The starting design is a 64-residue minibinder of three helices, modelled against a DUF4252 domain-containing protein from Apibacter adventoris.

Target sequence: MNRKCLLLTLFLLGFIISGYSQDKLFDKFAHKNEVTSISVSKFLLKMIPDFDKQGIYISKVSDKIESAQMLYTSDKSLAKRMKKQTNKYATNKDYEAVFNRTHDTFSPSTFIKKDPDNKQYIDQTILFFDKGNHFFLIRIDGDNLTLEDVKNLLNK

Starting binder sequence: MSEEEVIEIKEELIEALKEAGAETAEERIKFLKKIQNNSKTSKKTKQVADLLMFEIVLKVIASN

Folding the sequences together gives this model.
Amino acid sequence: MNRKCLLLTLFLLGFIISGYSQDKLFDKFAHKNEVTSISVSKFLLKMIPDFDKQGIYISKVSDKIESAQMLYTSDKSLAKRMKKQTNKYATNKDYEAVFNRTHDTFSPSTFIKKDPDNKQYIDQTILFFDKGNHFFLIRIDGDNLTLEDVKNLLNK
Amino acid sequence: MSEEEVIEIKEELIEALKEAGAETAEERIKFLKKIQNNSKTSKKTKQVADLLMFEIVLKVIASN
């Protein structure tokens, strides 16, 4: 058996698996009729004026955000399933709950995935918002985000 | 796509929402999703519809 061929094969398999498996939480719900899936690139996220007036303060960290995906639903039973699966996914993966309590009444459930090679940085932030009859599951993909950046995203 | 193109498409979508009588966030999001699902809608317009829906959701999140 050629060790060089084996190493190349394992590398390609790892690359493919990693690319697909990281979206399983969002893919589970994105295709349901009661769910609206919204995806915004880095360029377009920078084009939203006055983010600071809109409840998530993306402008404080926007140079570090690579993309965002959002799932929206007004279906309460589906939202309960989404919240439950988010908690399961975060518990069974390299995610950590972030203490997100502030003086504000707004307090989403927040989970982070740290960069495995550089644990001071955060690769991904997941937010679950419950706003009356509106429920949002949000994924923010970033580069070199810190815990302070994530806390600043939600304050003010 | 240029910043000017984004602004122009966004203004066109906002006007289309007004003409459709879409008033609530849910109505506006459903209308924009319908535009995205139309096979004649350009890729640029589909991307700006995503941006506008994202903004609508952020306003809902901020509305307390």

The binder's third helix lies across target strands bearing I38, M70 and F136, and alongside I48, F51 and I56. Its first helix rests on target L44 and M47, and its second reaches T36, S37, Y72 and S74. Structures and outcomes alike are computed rather than measured, with each effect drawn from comparing predicted interfaces. Every step changes the binder's parent sequence, meaning the best design so far.

We begin with D to N at position 50 and L to T at position 58. Binder D50 contacts target I38 and hydrogen-bonds to the S39 backbone, while L58 rests on target F51 and I56. The pair is predicted to diminish binding and is dropped. N50 keeps the bond but loses I38, and T58 trades I56 for a bond to target Q54. Reduced packing may be the cost.

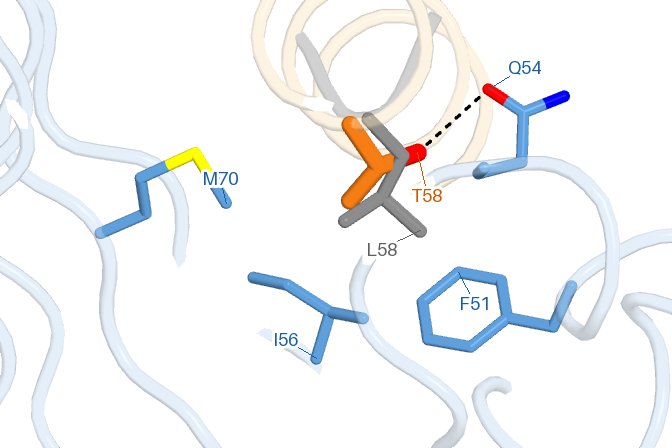
L to T at position 58 near target F51, Q54 and I56, with old side chains gray, new ones orange and target residues blue. These views use one predicted model apiece and draw its polar contacts as dashes; the text follows the consensus of the predictions, so the two can differ.

The next step combines S to T at position 2, L to Q at position 58 and A to G at position 62. The old residues respectively graze target F43, pack against F51 and I56, and touch Q54. A boost in binding is predicted, making this the parent sequence. T2 and G62 make little contact, while Q58 keeps target F51 and hydrogen-bonds to the I56 backbone. Glutamine may suit this mixed surface, though its contribution is not isolated.

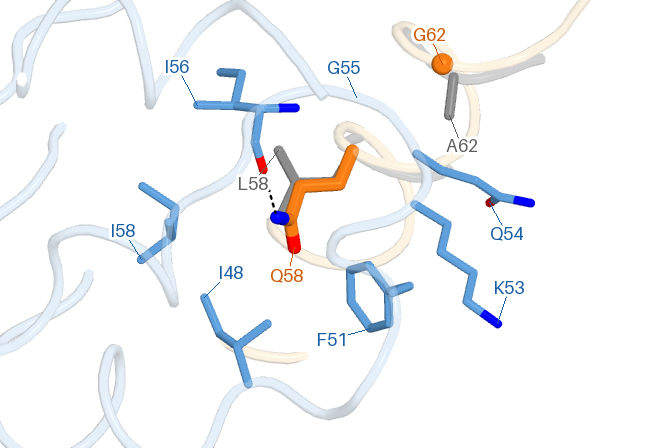
L to Q at position 58 and A to G at position 62, near target F51, Q54, G55 and I56.

Now take E to Q at position 8, where the glutamate has no consistent target partner. This is predicted to stabilize the complex and is carried forward. Binder Q8 has no partner either, so contacts do not explain the gain.

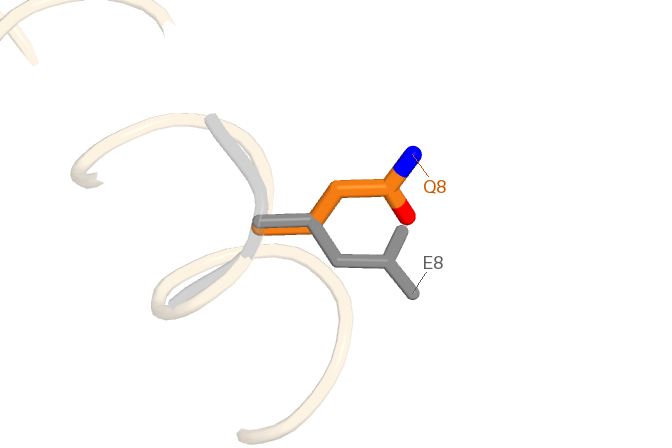
E to Q at position 8, with no target residue near enough to draw.

Consider K to L at position 33 with D to E at position 50. The old residues hydrogen-bond to the target backbone at S37 and S39, respectively. Together the changes are predicted to destabilize the complex greatly, and both are discarded. No reliable binding arrangement emerges. Leucine's side chain cannot hydrogen-bond and glutamate reaches farther than aspartate, so both bonds may be disrupted.

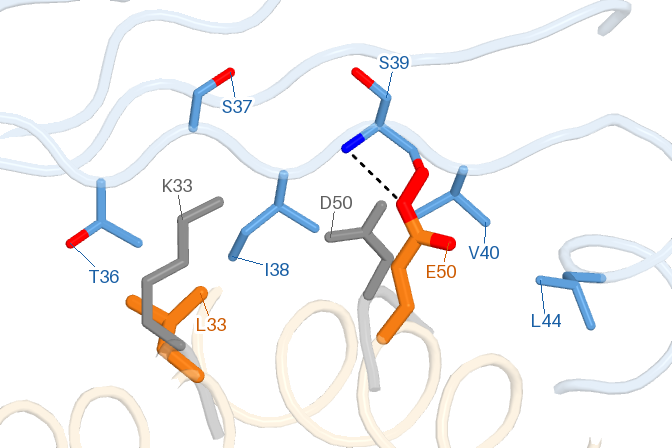
K to L at position 33 and D to E at position 50, near target T36, S37, I38 and S39.

Next come E to M at position 26 and V to L at position 57. Binder E26 only brushes target Y72, S74 and H134, and V57 contacts M70 and F136. The combination is predicted to boost binding and joins the parent sequence. M26 settles against target Y72 and H134, while L57 adds Y72 to valine's contacts. Together they probably cover this aromatic patch better.

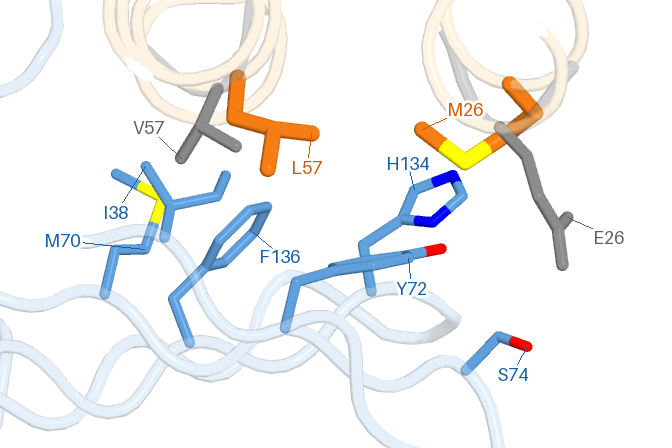
E to M at position 26 and V to L at position 57, near target M70, Y72, H134 and F136.

Another step brings T to K at position 2, D to N at position 50 and G to E at position 62. Binder T2 skims target F43, D50 holds I38 and S39, and G62 skims K53 through G55. Predicted binding diminishes sharply, so the parent stays. K2 remains peripheral, N50 keeps its backbone bond, and E62 meets target K53 and Q54. A few contacts elsewhere disappear, but no clear cause stands out.

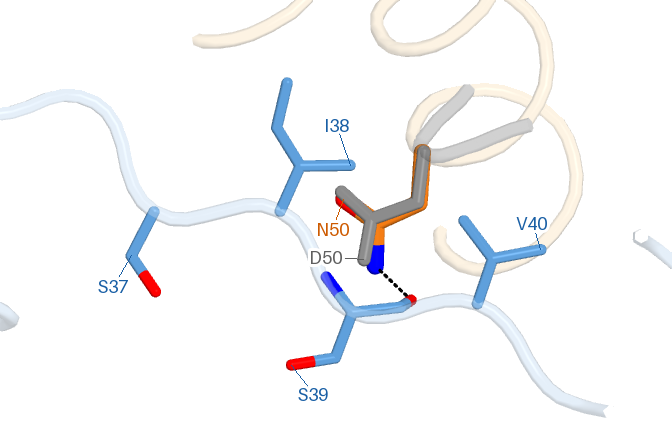
D to N at position 50, near target S37 through V40.

We now try V to I at position 6, K to I at position 10 and I to M at position 61. Binder V6 touches target F43, L44 and M47, and K10 grazes P49. I61 nestles among target G55, I56, F129 and F136, bonding through its backbone to K131. The set is rejected, being predicted to destabilize the complex markedly. I6 loses target F43, I10 only grazes I48, and M61 reaches M70 and I138 but loses the K131 bond. Methionine may fit this pocket poorly, though the other changes could contribute.

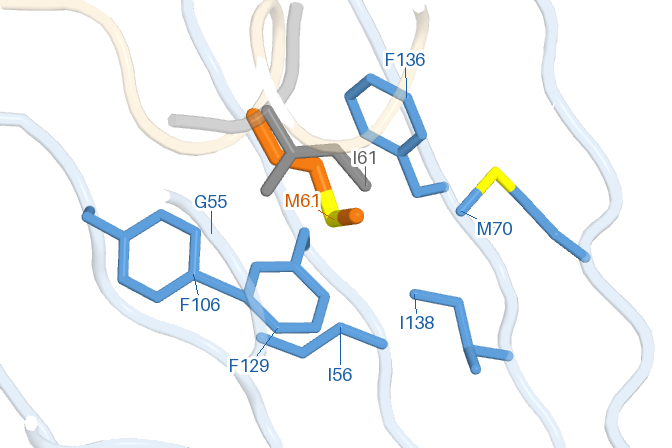
I to M at position 61, near target I56, M70, F129, F136 and I138.

Take M to E at position 26 with M to F at position 53. The methionines respectively cover target Y72 and H134, and I38. Binding is predicted to diminish greatly, and neither change is kept. E26 makes no lasting contact. F53 adds target T36, while binder K33 loses T36 and its S37 bond, suggesting crowding by the ring.

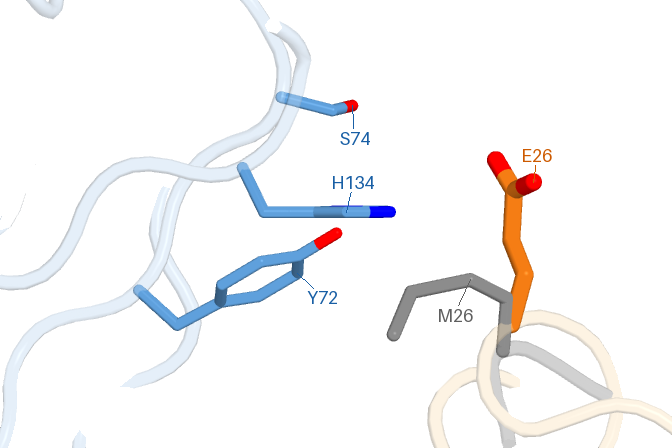
M to E at position 26, near target Y72, S74 and H134.

The following step makes E to V at position 3, F to Y at position 54 and I to D at position 61. Binder E3 lies against target F43 and M47, F54 sits among I38, V40, I48, I58, A68 and M70, and I61 fills its pocket beside F129. Severe destabilization of the complex is predicted, and the parent stands. The variant finds no dependable placement, plausibly because a hydroxyl and a charge are costly to bury in nonpolar pockets.

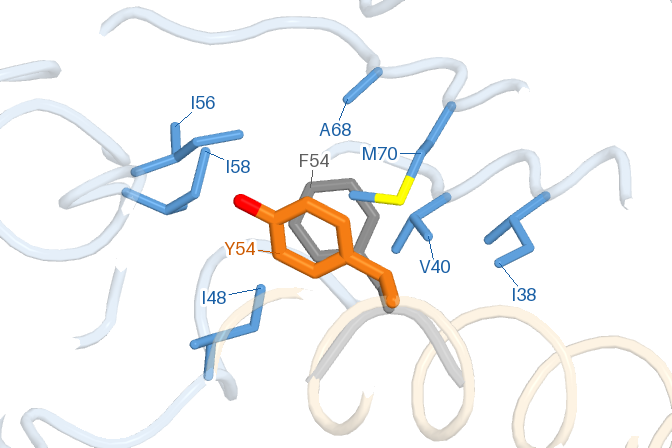
F to Y at position 54, overlaid on the parent's pose near target I38, V40, I48 and M70.

Near the binder's end, we make G to H at position 62 and S to D at position 63. G62 lightly touches target K53 through G55, and the S63 backbone bonds to target K131. These changes are predicted to diminish binding and are set aside. H62 gains packing on target Q54, but D63 loses the bond, which may outweigh that gain.

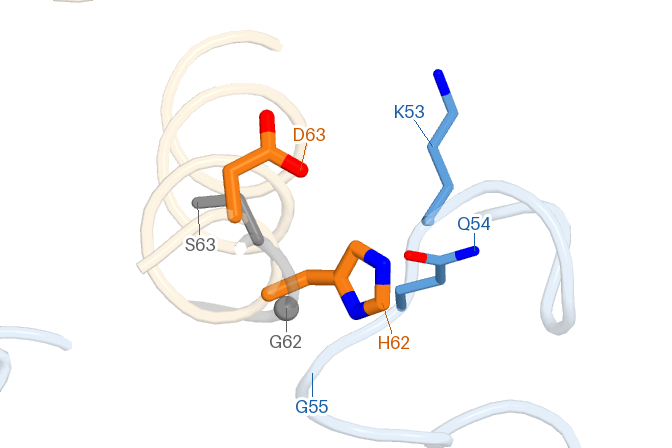
G to H at position 62 and S to D at position 63, near target K53, Q54 and G55.

Next we pair E to L at position 55 with Q to L at position 58. Binder E55 touches target I48, while Q58 rests on F51 and hydrogen-bonds to Q54 and the I56 backbone. The prediction is a destabilized complex, so the parent remains. L55 spreads over target I48, F51, I56 and I58, and L58 moves to M70 and L153. The new packing apparently cannot repay the lost hydrogen bonds and binder F54's lost contacts with target I48 and I58.

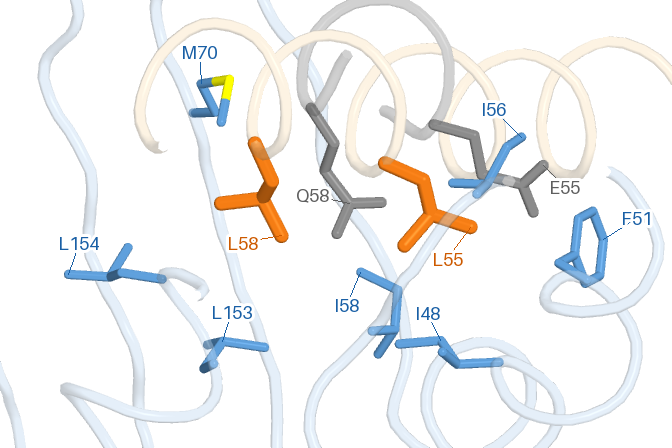
E to L at position 55 and Q to L at position 58, near target I48, F51, I56 and L153.

Now consider L to M at position 51, where leucine leans on target L44 and I48. Predicted binding is essentially unchanged, and the parent keeps leucine. Methionine touches the same residues, suggesting that either nonpolar shape fits.

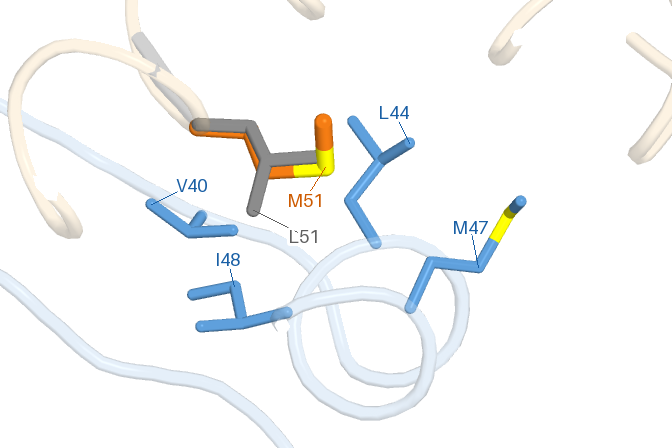
L to M at position 51, near target L44 and I48.

Then come F to V at position 54 and Q to L at position 58, replacing the ring beside target I38 and M70 and the amide bonded to Q54 and I56. This is predicted to diminish binding strongly and is not retained. V54 no longer reaches target V40, I58 or A68, and L58 touches target D50 and F51 without hydrogen bonds. Valine probably underfills the pocket.

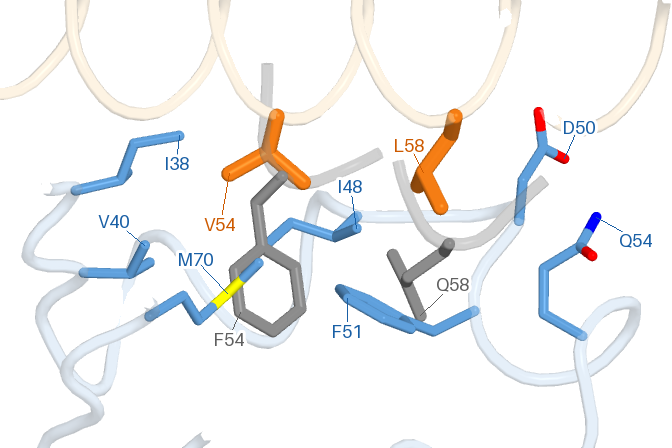
F to V at position 54 and Q to L at position 58, near target I38, V40, F51 and M70.

We turn to I to L at position 61, where isoleucine contacts target G55, I56, F129 and F136. Even this modest change is predicted to destabilize the complex, so isoleucine stays. Leucine preserves those contacts and the K131 bond, although binder M26 loses target H134. The contacts explain little, but side-chain branching may matter.

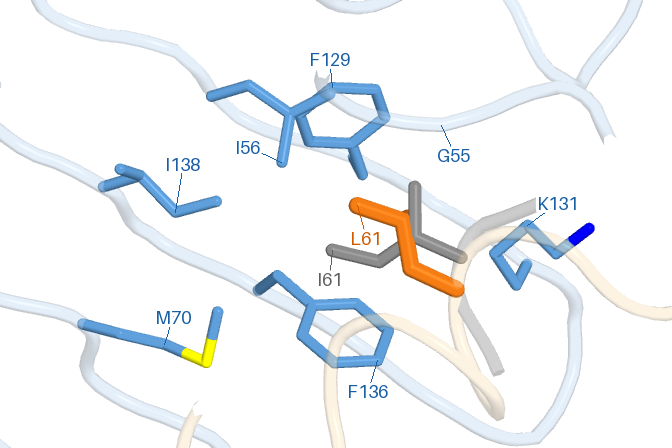
I to L at position 61, near target I56, F129, K131 and F136.

The same isoleucine, beside target F129 and F136, is next changed from I to T at position 61. A large drop in binding is predicted, and the change is discarded. The binder shifts, leaving T61 against target Y72 and H134. Threonine is branched like isoleucine but probably too small and polar to hold the pocket.

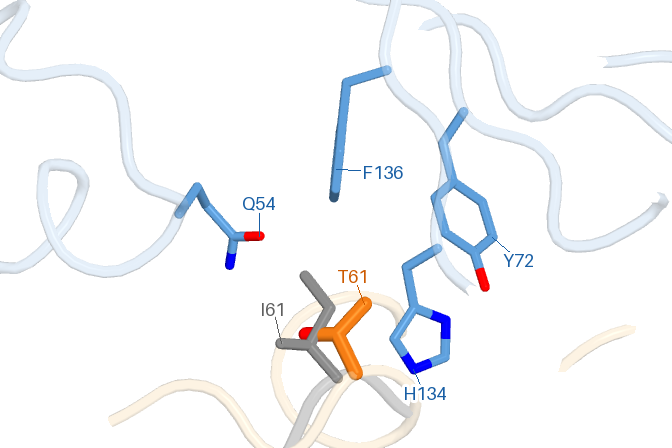
I to T at position 61, with the old binder overlaid on the new pose near target Y72, H134 and F136.

With I to W at position 61, a double ring replaces that isoleucine among target I56, F129 and F136. The change is predicted to destabilize the complex substantially and is dropped. W61 keeps the pocket contacts and adds target I138, but binder M26, K33 and F54 each lose a partner. Its bulk may disturb how the binder sits.

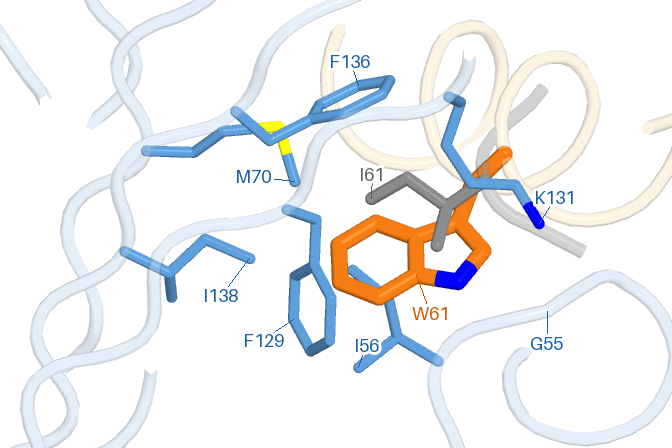
I to W at position 61, near target I56, F129, F136 and I138.

Consider F to H at position 54 with Q to R at position 58. Binder F54 occupies the pocket by target I38 and M70, and Q58 bonds to Q54 and I56. Predicted binding diminishes steeply, leaving the parent in place. The binder repositions, with H54 bonding to the target P49 backbone and R58 forming a salt bridge with target D52. These polar contacts seem a poor substitute for a buried phenylalanine.

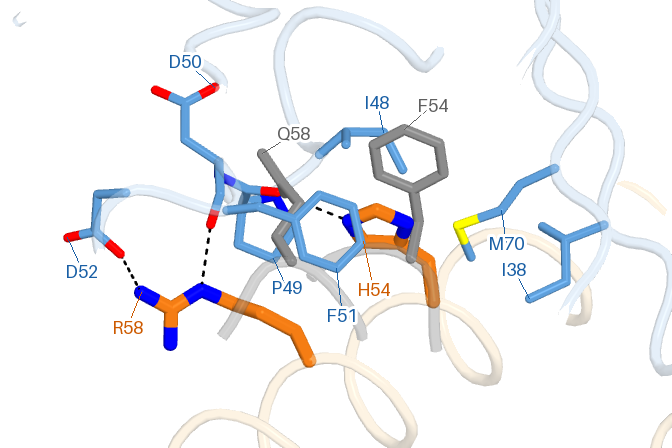
F to H at position 54 and Q to R at position 58, near target I48, P49, F51 and D52.

Now combine M to R at position 26, D to L at position 50 and N to L at position 64. Binder M26 covers target Y72 and H134, D50 bonds to the S39 backbone, and N64 has no regular partner. The trio is predicted to destabilize the complex greatly and is rejected. R26 merely brushes target S74, L50 keeps only I38, and L64 meets K131 and H134. Backbone bonds to target S37, S39 and K131 all vanish, a likely part of the cost.

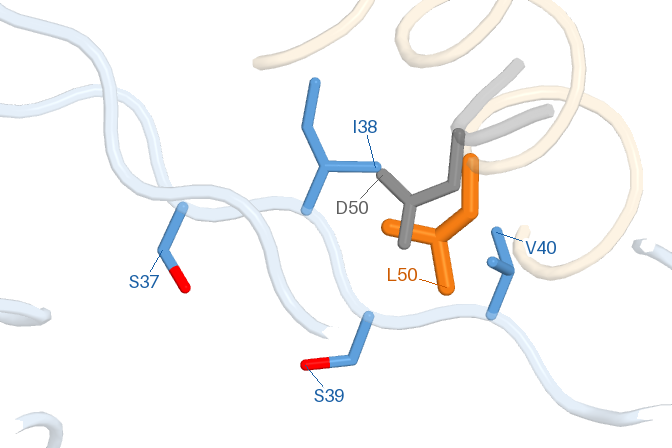
D to L at position 50, near target S37 through V40.

The best design carries T2, Q8, M26, L57, Q58 and G62. It has a confidently modelled interface and is predicted to bind far better than the start.

Final binder sequence: MTEEEVIQIKEELIEALKEAGAETAMERIKFLKKIQNNSKTSKKTKQVADLLMFEILQKVIGSN

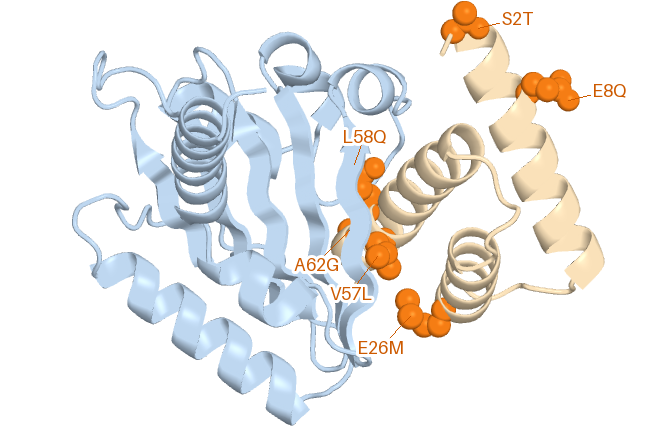
The final complex, with the target pale blue, the binder pale orange and side chains differing from the start as orange spheres.

For this target, the predictions favor closely fitted nonpolar side chains bordered by hydrogen bonds to the target backbone. Binder position 61 prefers isoleucine against target I56, F129 and F136, the preference best supported by single changes. Phenylalanine at 54 suits the pocket around target I38, V40 and M70, although its replacements always came with other changes. Binder M26 and L57 together cover the patch around target Y72, and position 51 accepts leucine or methionine.

Around this core, the favored design keeps binder K33, D50 and Q58 bonded to the backbones of target S37, S39 and I56, with S63 bonded to K131 and a neutral glutamine at position 8. The predictions argue against polar or poorly sized side chains at 54 and 61, charge at 26, and trading the bordering hydrogen bonds for extra hydrophobic contact.